User: The target is the nucleotidyl transferase AbiEii toxin (type IV TA system) from Oribacterium sp. KHPX15: MDLGVHNKLDIEQDEFCFDIAYDDEGASLLINSNEQMIAEKLKSLLRFGTLSSRYKDIFDIYYLSHHVNKSTMKKCFKTFIFDDPKMREKDLNGILRRLEMIFKDKLYVSHLNSNEVNWLEEDVDTVLSGIIAFIKKS

The starting antibody Fv is: VH: EVQLVESGGGLVQPGGSLRLSCAASGFTFSVHSDHWVRQAPGKGLEWVAYIISVFGATYYADSVKGRFTISADTSKNTAYLQMNSLRAEDTAVYYCARLVVEADNIFIIRGYWGQGTLVTVSS VL: DIQMTQSPSSLSASVGDRVTITCRASQSIRRPLAWYQQKPGKAPKLLIYSASRLQSGVPSRFSGSRSGTDFTLTISSLQPEDFATYYCQQRYSGTRTFGQGTKVEIK

This is the structural model for those sequences.
């Protein structure tokens, strides 16, 4: 009812229901999941690297990673990244190697400090480190 | 038990060099940053440099930029501070500190400090 | 360079007192602010990070808050072990500036 108190993340969650993987267990169950949102936002970052302008996705991934089912997250990484023939990353180590290169780029990282982008208002180094820790634990 | 131990401090003349080490033990595989913070006698804390080892990103205070270099050897779980062109105002206790992202909850940060090593720059 | 101005530079208080220490940033640093405690001859200890989040093992009498560029550390009921010097540190944008410190002394 009172949408004025919801943060901007709630509005953006409507954007990511486009490439649904079909299997018997999960096609409809993946449509609006946090795990699918993470996988698709991460996929975009991996495709564009330091040329990505989707800076807000960094903070979305960090926030959503606290609210995932481990088994579902694994399926989403497989479905949306590892099994996509257009993606170079075939396992978690591939993701990690690419993220380490992106997060080392000082120009890219400098864009993350905007108040409009960093809606969490957290230390960017902490956010980036947290994403790496999340992927390592998956 | 987690532990950070600094070494390499001592007496050096102006213009000289020292290399400080910060040996970490008891940490499991972790995502962390290592920091050098110094404290001149009777003064407050001053940040010197930090490194995010997993990225290799380094940052320096303006007062040491160009003279000090921070680095890490992940195989030895050790961070280093190479201090060149030392000045009297570099005299301080040098602390290393580590900020660690908690593996089971990435929103939790843990901070650890060594006990410090004294650097005296005197002519 | 971002300046962090602490106030007061020192204060005297009794056990049980409510103590408030303020740190002001010279520009917006959003929420990445930490508070440290240091006792004489000892290394500093992290109390609070991200303005208001307590480090594990820190007593709940410690709290942190933010209003714009002003940050506050509060000790709700001062204990004998809380007599120390306290520092704020901003962690914004690749720099890590400390305030000059606030010494809390027994009255």
């Amino acid at each position: 009812m009172d949408l004025g108190v919801h943060n901007k993340l709630d509005i953006e969650q409507d954007e990511f229901c486009f490439d649904i993987a079909y299997d018997d267990e999960g096609a409809s169950l993946l449509i609006n999941s946090n795990e699918q949102m993470i996988a698709e936002k991460l996929k975009s970052l991996l495709r564009f690297g330091t040329l990505s302008s989707r800076y807000k996705d960094i903070f979305d991934i960090y926030y959503l990673s606290h609210h995932v089912n481990k088994s579902t997250m694994k399926k989403c990484f497989k479905t949306f990244i590892f099994d996509d023939p257009k993606m170079r990353e075939k396992d978690l180590n591939g993701i990690l190697r690419r993220l380490e290169m992106i997060f080392k780029d000082k120009l890219y990282v400098s864009h993350l400090n905007s108040n409009e982008v960093n809606w969490l208002e957290e230390d960017v180094d902490t956010v980036l480190s947290g994403i790496i820790a999340f992927i390592k634990k998956s | 038990e987690v532990q950070l131990v600094e070494s390499g401090g001592g007496l050096v003349q102006p213009g000289g060099s020292l290399r400080l080490s910060c040996a970490a033990s008891g940490f499991t595989f972790s995502v962390h940053s290592d920091h050098w913070v110094r404290q001149a006698p009777g003064k407050g804390l001053e940040w010197v440099a930090y490194i995010i080892s997993v990225f290799g990103a380094t940052y320096y205070a303006d007062s040491v930029k160009g003279r000090f270099t921070i680095s890490a050897d992940t195989s030895k779980n050790t961070a280093y501070l190479q201090m060149n062109s030392l000045r009297a105002e570099d005299t301080a206790v040098y602390y290393c500190a580590r900020l660690v992202v908690e593996a089971d909850n990435i929103f939790i940060i843990r901070g650890y400090w060594g006990q410090g090593t004294l650097v005296t720059v005197s002519s | 360079d971002i300046q962090m101005t602490q106030s007061p530079s020192s204060l005297s208080a009794s056990v049980g007192d409510r103590v408030t220490i303020t740190c002001r940033a010279s520009q917006s640093i959003r929420r990445p602010l930490a508070w440290y405690q240091q006792k004489p001859g000892k290394a500093p200890k992290l109390l609070i990070y991200s303005a208001s989040r307590l480090q594990s093992g820190v007593p709940s009498r410690f709290s942190g808050s933010r209003s714009g560029t002003d940050f506050t550390l509060t000790i709700s009921s001062l204990q004998p072990e809380d007599f120390a010097t306290y520092y704020c540190q901003q962690r914004y944008s690749g720099t890590r500036t400390f305030g000059q410190g606030t010494k809390v002394e027994i009255k």

Where does it sit?

Expert: VH lies mainly against helices bearing Tyr62, Phe103 and Asp125 to Ala133, while VL meets Asn113 to Asn115 and the acidic stretch Glu121 to Asp123. Binder residues are marked VH or VL and numbered sequentially along each chain; unmarked residues are the target's. Every structure and binding effect here is a computed prediction, not a measurement.

User: Weaker or stronger: the binder with VH p.Phe55Gly/p.Asp104Glu?

Expert: Much weaker, by prediction, with no reliable pose. VH Phe55 in CDR-H2 rests on hydrophobic Phe103, Leu128 and Ile132, whereas VH Asp104 only grazes Lys137. Losing the ring is the likelier cause, though the substitutions come together.

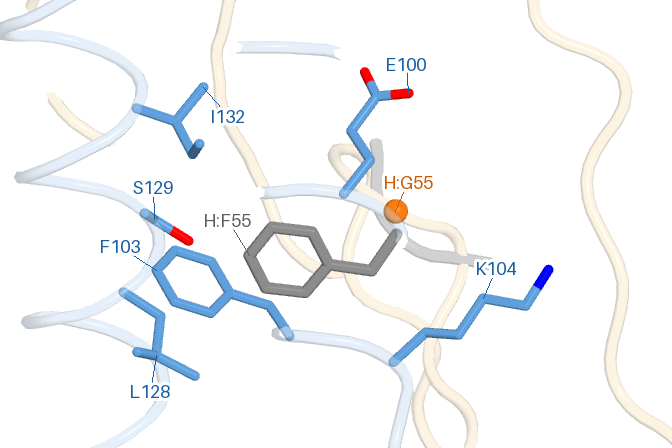
VH p.Phe55Gly near Phe103, Leu128 and Ile132, with the old side chain gray, the new residue orange and the target blue. Dashes in these pictures mark polar contacts in a single prediction; the discussion ignores those that don't recur across predictions.

User: Is VH p.Phe55Thr/VL p.Ser93Pro a gain-of-affinity pair?

Expert: No, predicted affinity falls sharply, and the pose is again uncertain. Threonine is probably too small and polar for that patch. Proline could also distort CDR-L3, where VL Ser93 brushes Asn113.

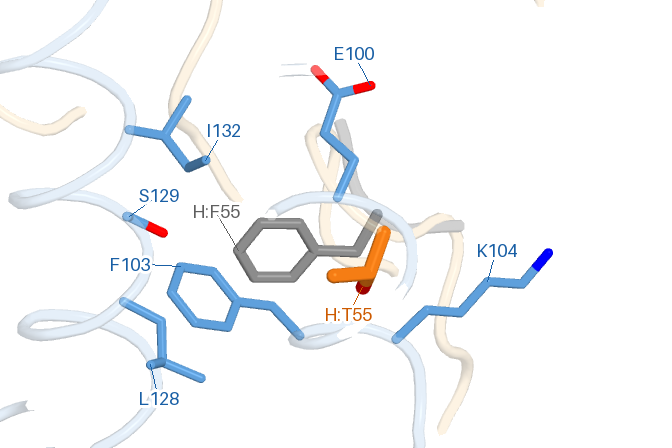
VH p.Phe55Thr, overlaid on the earlier pose, near Phe103, Leu128 and Ile132.

User: Is the VL p.Ser93Asn variant stronger or weaker than the working design?

Expert: Stronger in the model, so it becomes the working design. The longer amide side chain settles against Asn113, plausibly a better reach to this polar surface. VL Tyr92 loses its packing there, while VH Tyr50 gains packing on Asp125 and the VH Ala103 backbone hydrogen-bonds to Lys137.

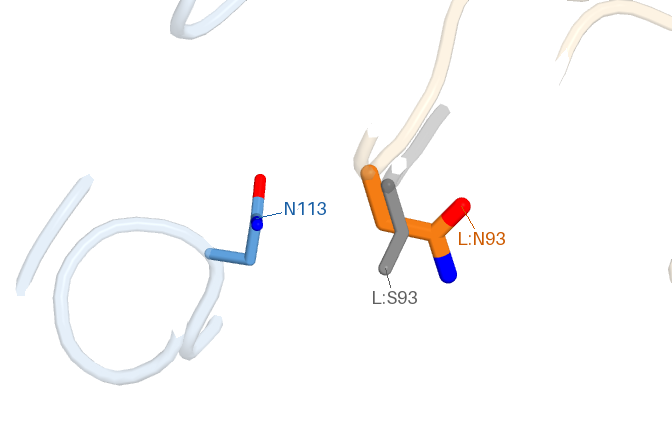
VL p.Ser93Asn beside Asn113.

User: Does VH p.Phe55Tyr tend to improve or spoil binding?

Expert: It is predicted to spoil it badly, leaving no trustworthy pose. VH Phe55 contacts Glu100, Phe103, Leu128 and Ile132. Tyrosine adds only a hydroxyl, which suggests this largely nonpolar patch lacks room or a suitable partner for one.

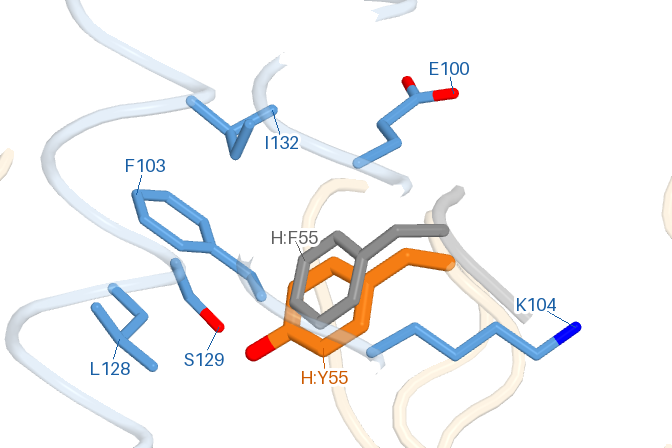
VH p.Phe55Tyr near Glu100, Phe103, Leu128 and Ile132.

User: Explain whether VH p.Ile106Pro/VL p.Arg30Leu gains or loses affinity.

Expert: It gains predicted affinity, and both substitutions are kept. VH Pro106 retains the packing and backbone hydrogen bond with Tyr62, trades Gly130 for His66, and may stiffen CDR-H3. VL Leu30 in CDR-L1 gives up a hydrogen bond to Asn115 and a salt bridge to Glu121, but lies against both and adds Asn118. This trial cannot divide the credit.

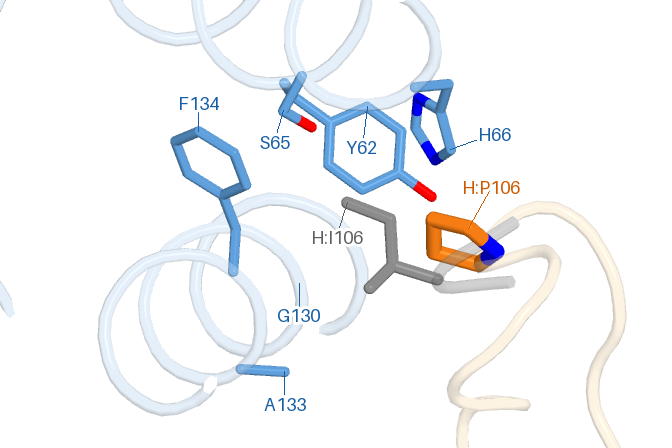
VH p.Ile106Pro near Tyr62, His66 and Gly130.

User: Weaker or stronger: VH p.Ala103Tyr/VL p.Pro32Tyr?

Expert: Far weaker, as modelled. VH Tyr103 leans on Lys137, but the backbone hydrogen bond goes. VL Tyr32 keeps proline's contacts with Glu122 and Asp123 and adds hydrogen bonds to Asn118 and the Glu122 backbone. However, VL Arg96 loses its salt bridge to Asp123, and VL Arg31 its bond to the Leu120 backbone. The added bulk may displace these neighbours.

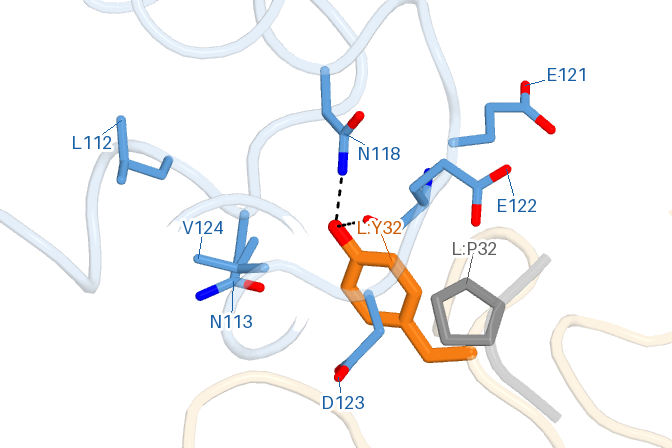
VL p.Pro32Tyr near Asn118, Glu122, Asp123 and Val124.

User: Does VH p.Ile52Tyr/VL p.Tyr92Gln raise affinity?

Expert: No, predicted affinity drops steeply, and no dependable pose emerges. VH Ile52 sits against Asp125, where a ring may be too bulky. VL Tyr92 again lies on Asn113 in the working design and hydrogen-bonds to its backbone, which glutamine may not reproduce. Either could be responsible.

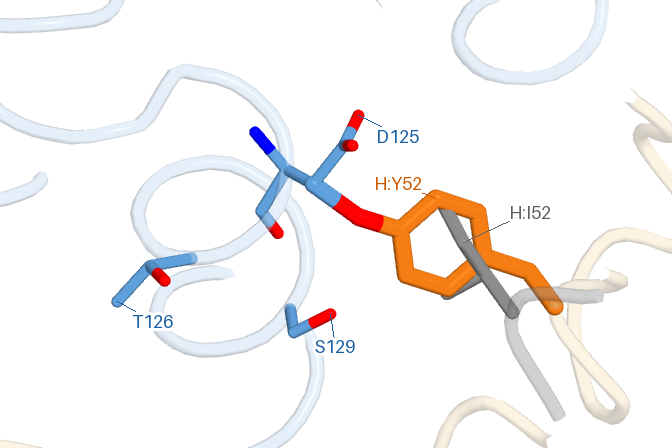
VH p.Ile52Tyr near Asp125, Thr126 and Ser129.

User: Is VL p.Pro32Gln/p.Arg96Asn stronger or weaker than the working design?

Expert: Weaker, the prediction says. VL Gln32 adds hydrogen bonds to Asn113 and the Glu122 backbone, but short, neutral VL Asn96 forfeits arginine's salt bridges to Asp123 and Asp125. The lost charge pairing probably matters, although VL Arg31 also lets go of Leu120, as in the previous trial replacing VL Pro32.

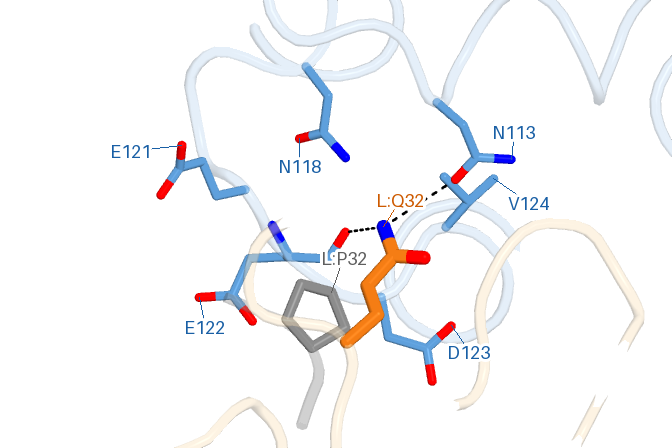
VL p.Pro32Gln near Asn113, Glu122 and Asp123.

User: Does VH p.Thr58Ala/VL p.Arg91Val improve or spoil binding?

Expert: It is expected to spoil it. VH Ala58 preserves the backbone hydrogen bond to Lys106. VL Val91 still touches Asp123 but cannot form arginine's salt bridge, making it the likelier culprit beside an acidic residue.

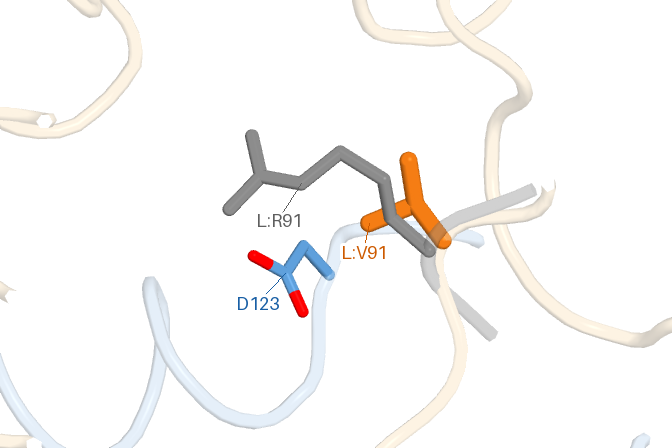
VL p.Arg91Val beside Asp123.

User: Explain whether VH p.Tyr59Phe/VL p.Tyr92Asp gains or loses affinity.

Expert: It loses a great deal of predicted affinity, with no convincing pose. VH Tyr59 lies against Lys106, and phenylalanine keeps its ring. VL Asp92 removes the ring on Asn113 and brings negative charge toward an acidic region. That seems the harsher change, but it is not isolated.

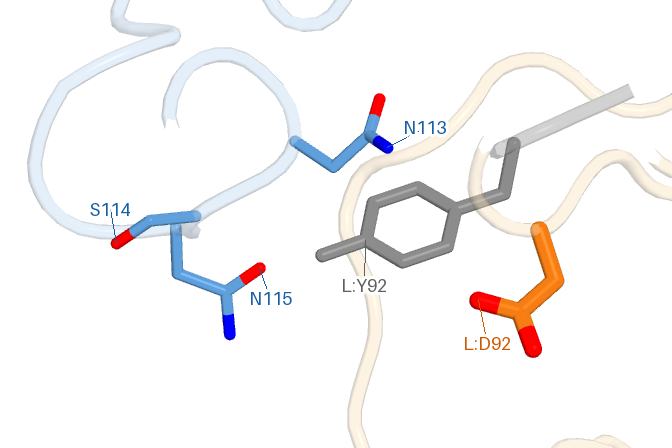
VL p.Tyr92Asp, overlaid on the earlier pose, near Asn113, Ser114 and Asn115.

User: Weaker or stronger: VH p.Tyr50Phe?

Expert: Much weaker in the prediction. VH Tyr50 in CDR-H2 rests on Asp125 and hydrogen-bonds to it, while phenylalanine hardly reaches it. Only the hydroxyl is removed, so that bond appears to be a key anchor.

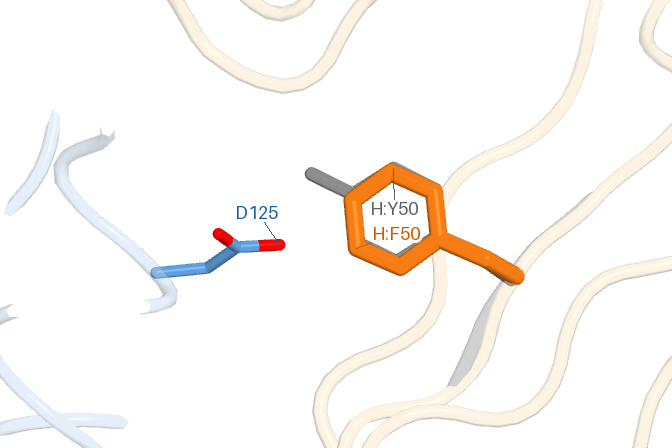
VH p.Tyr50Phe beside Asp125.

User: Is VL p.Arg91Asn a gain-of-affinity substitution?

Expert: No, it reduces computed affinity. Asparagine hydrogen-bonds to Asp123 in place of arginine's salt bridge and packing. Together with the valine result, this suggests that the position prefers a long, positive side chain.

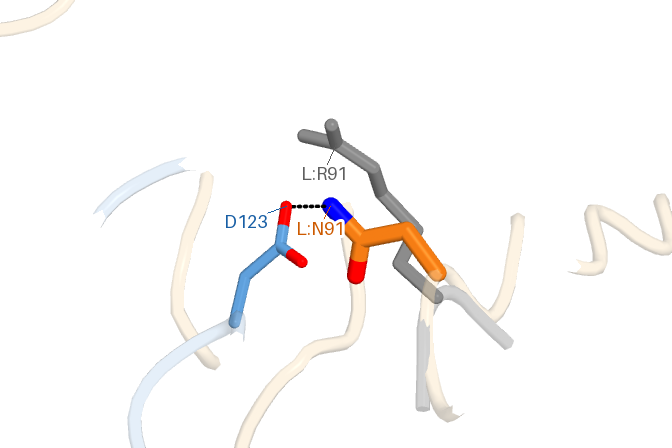
VL p.Arg91Asn beside Asp123.

User: Is VH p.Phe55Leu/p.Thr58Ser stronger or weaker than the working design?

Expert: Weaker, as computed. VH Leu55 holds Phe103 and Leu128 but misses Glu100 and Ile132, so it seems only a partial substitute for the ring. With VH Ser58, the backbone bond to Lys106 disappears, and VH Tyr59 loses that residue too. Both substitutions may contribute.

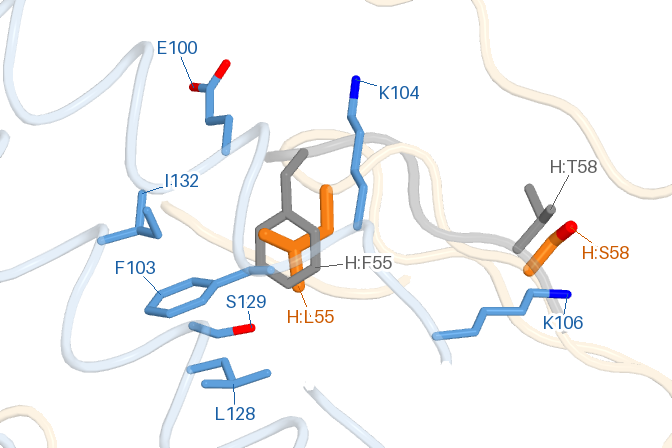
VH p.Phe55Leu/p.Thr58Ser near Phe103, Lys106, Leu128 and Ile132.

User: Does VH p.Asn105Glu/p.Ile109Val improve or spoil binding?

Expert: It is predicted to improve it, and both join the working design. VH Glu105 just brushes His66, where asparagine had no stable contact, and smaller VH Val109 eases away from Thr126. Elsewhere in CDR-H3, VH Val101 regains Ser129 and VH Phe107 trades His66 for Leu120, while VH Pro106 leaves Tyr62. The loop may settle better, but the contacts do not clearly explain the gain.

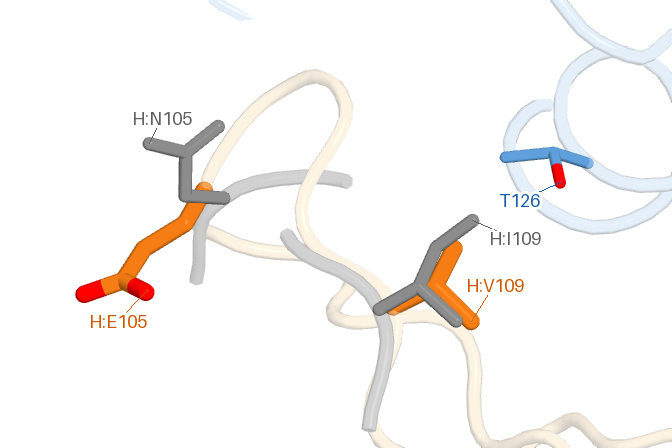
VH p.Asn105Glu/p.Ile109Val, with Thr126 drawn.

User: Explain whether VH p.Gly56Gln/VL p.Leu30His gains or loses affinity.

Expert: It loses predicted affinity. VH Gln56, like glycine, only skims Lys104. VL His30 keeps leucine's contacts with Asn115, Asn118 and Glu121 and even hydrogen-bonds to Asn115. The contacts do not account for the loss; perhaps CDR-H2 needs glycine's flexibility.

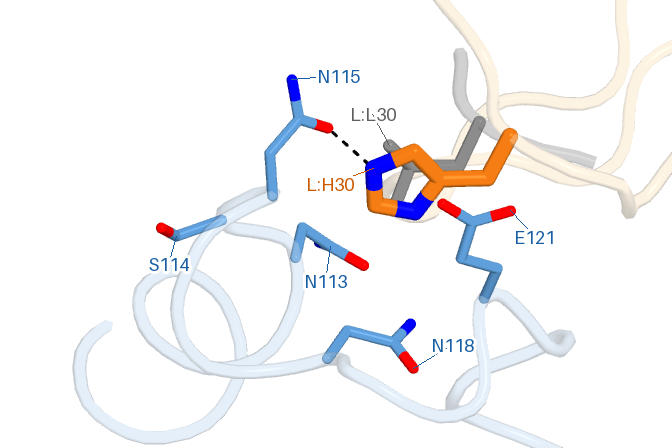
VL p.Leu30His near Asn115, Asn118 and Glu121.

User: Which design is best overall?

Expert: The one carrying VH p.Asn105Glu/p.Ile106Pro/p.Ile109Val and VL p.Arg30Leu/p.Ser93Asn. It has a confidently modelled interface and is predicted to bind far better than the start: VH: EVQLVESGGGLVQPGGSLRLSCAASGFTFSVHSDHWVRQAPGKGLEWVAYIISVFGATYYADSVKGRFTISADTSKNTAYLQMNSLRAEDTAVYYCARLVVEADEPFIVRGYWGQGTLVTVSS VL: DIQMTQSPSSLSASVGDRVTITCRASQSILRPLAWYQQKPGKAPKLLIYSASRLQSGVPSRFSGSRSGTDFTLTISSLQPEDFATYYCQQRYNGTRTFGQGTKVEIK

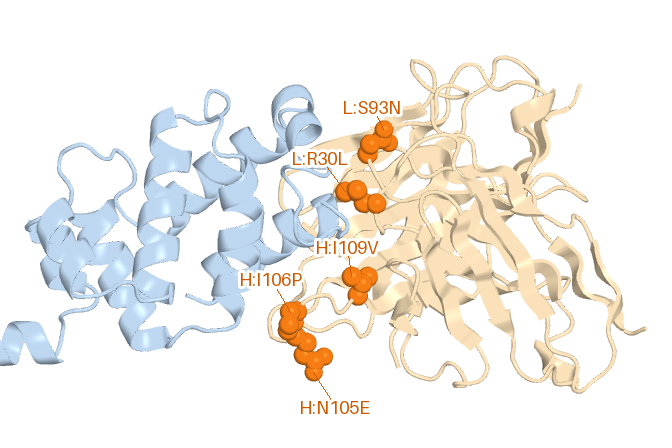
The final complex, with the target pale blue, the binder pale orange and the changed side chains as orange spheres.

User: What does this target want from a binder?

Expert: The predictions favor phenylalanine at VH 55 on Phe103, Leu128 and Ile132, and tyrosine at VH 50, with its hydroxyl on Asp125. They favor positive charge facing the acidic stretch: VL Arg66 pairs with Glu121, VL Arg53 with Glu122, and VL Arg96 with Asp123 and Asp125. Arginine is also preferred at VL 91, although its salt bridge is absent from the final model.

Near Asn113, they favor asparagine at VL 93 and, on evidence from paired substitutions only, tyrosine at VL 92. Leucine at VL 30 and the CDR-H3 changes likewise help only as tested, in pairs.

They disfavor shrinking or hydroxylating VH Phe55, removing the VH Tyr50 hydroxyl, neutralizing the CDR-L3 arginines and, more tentatively, enlarging VL Pro32 or VH Ile52. New hydrogen bonds alone are a poor guide, since several variants gain them and still lose predicted affinity.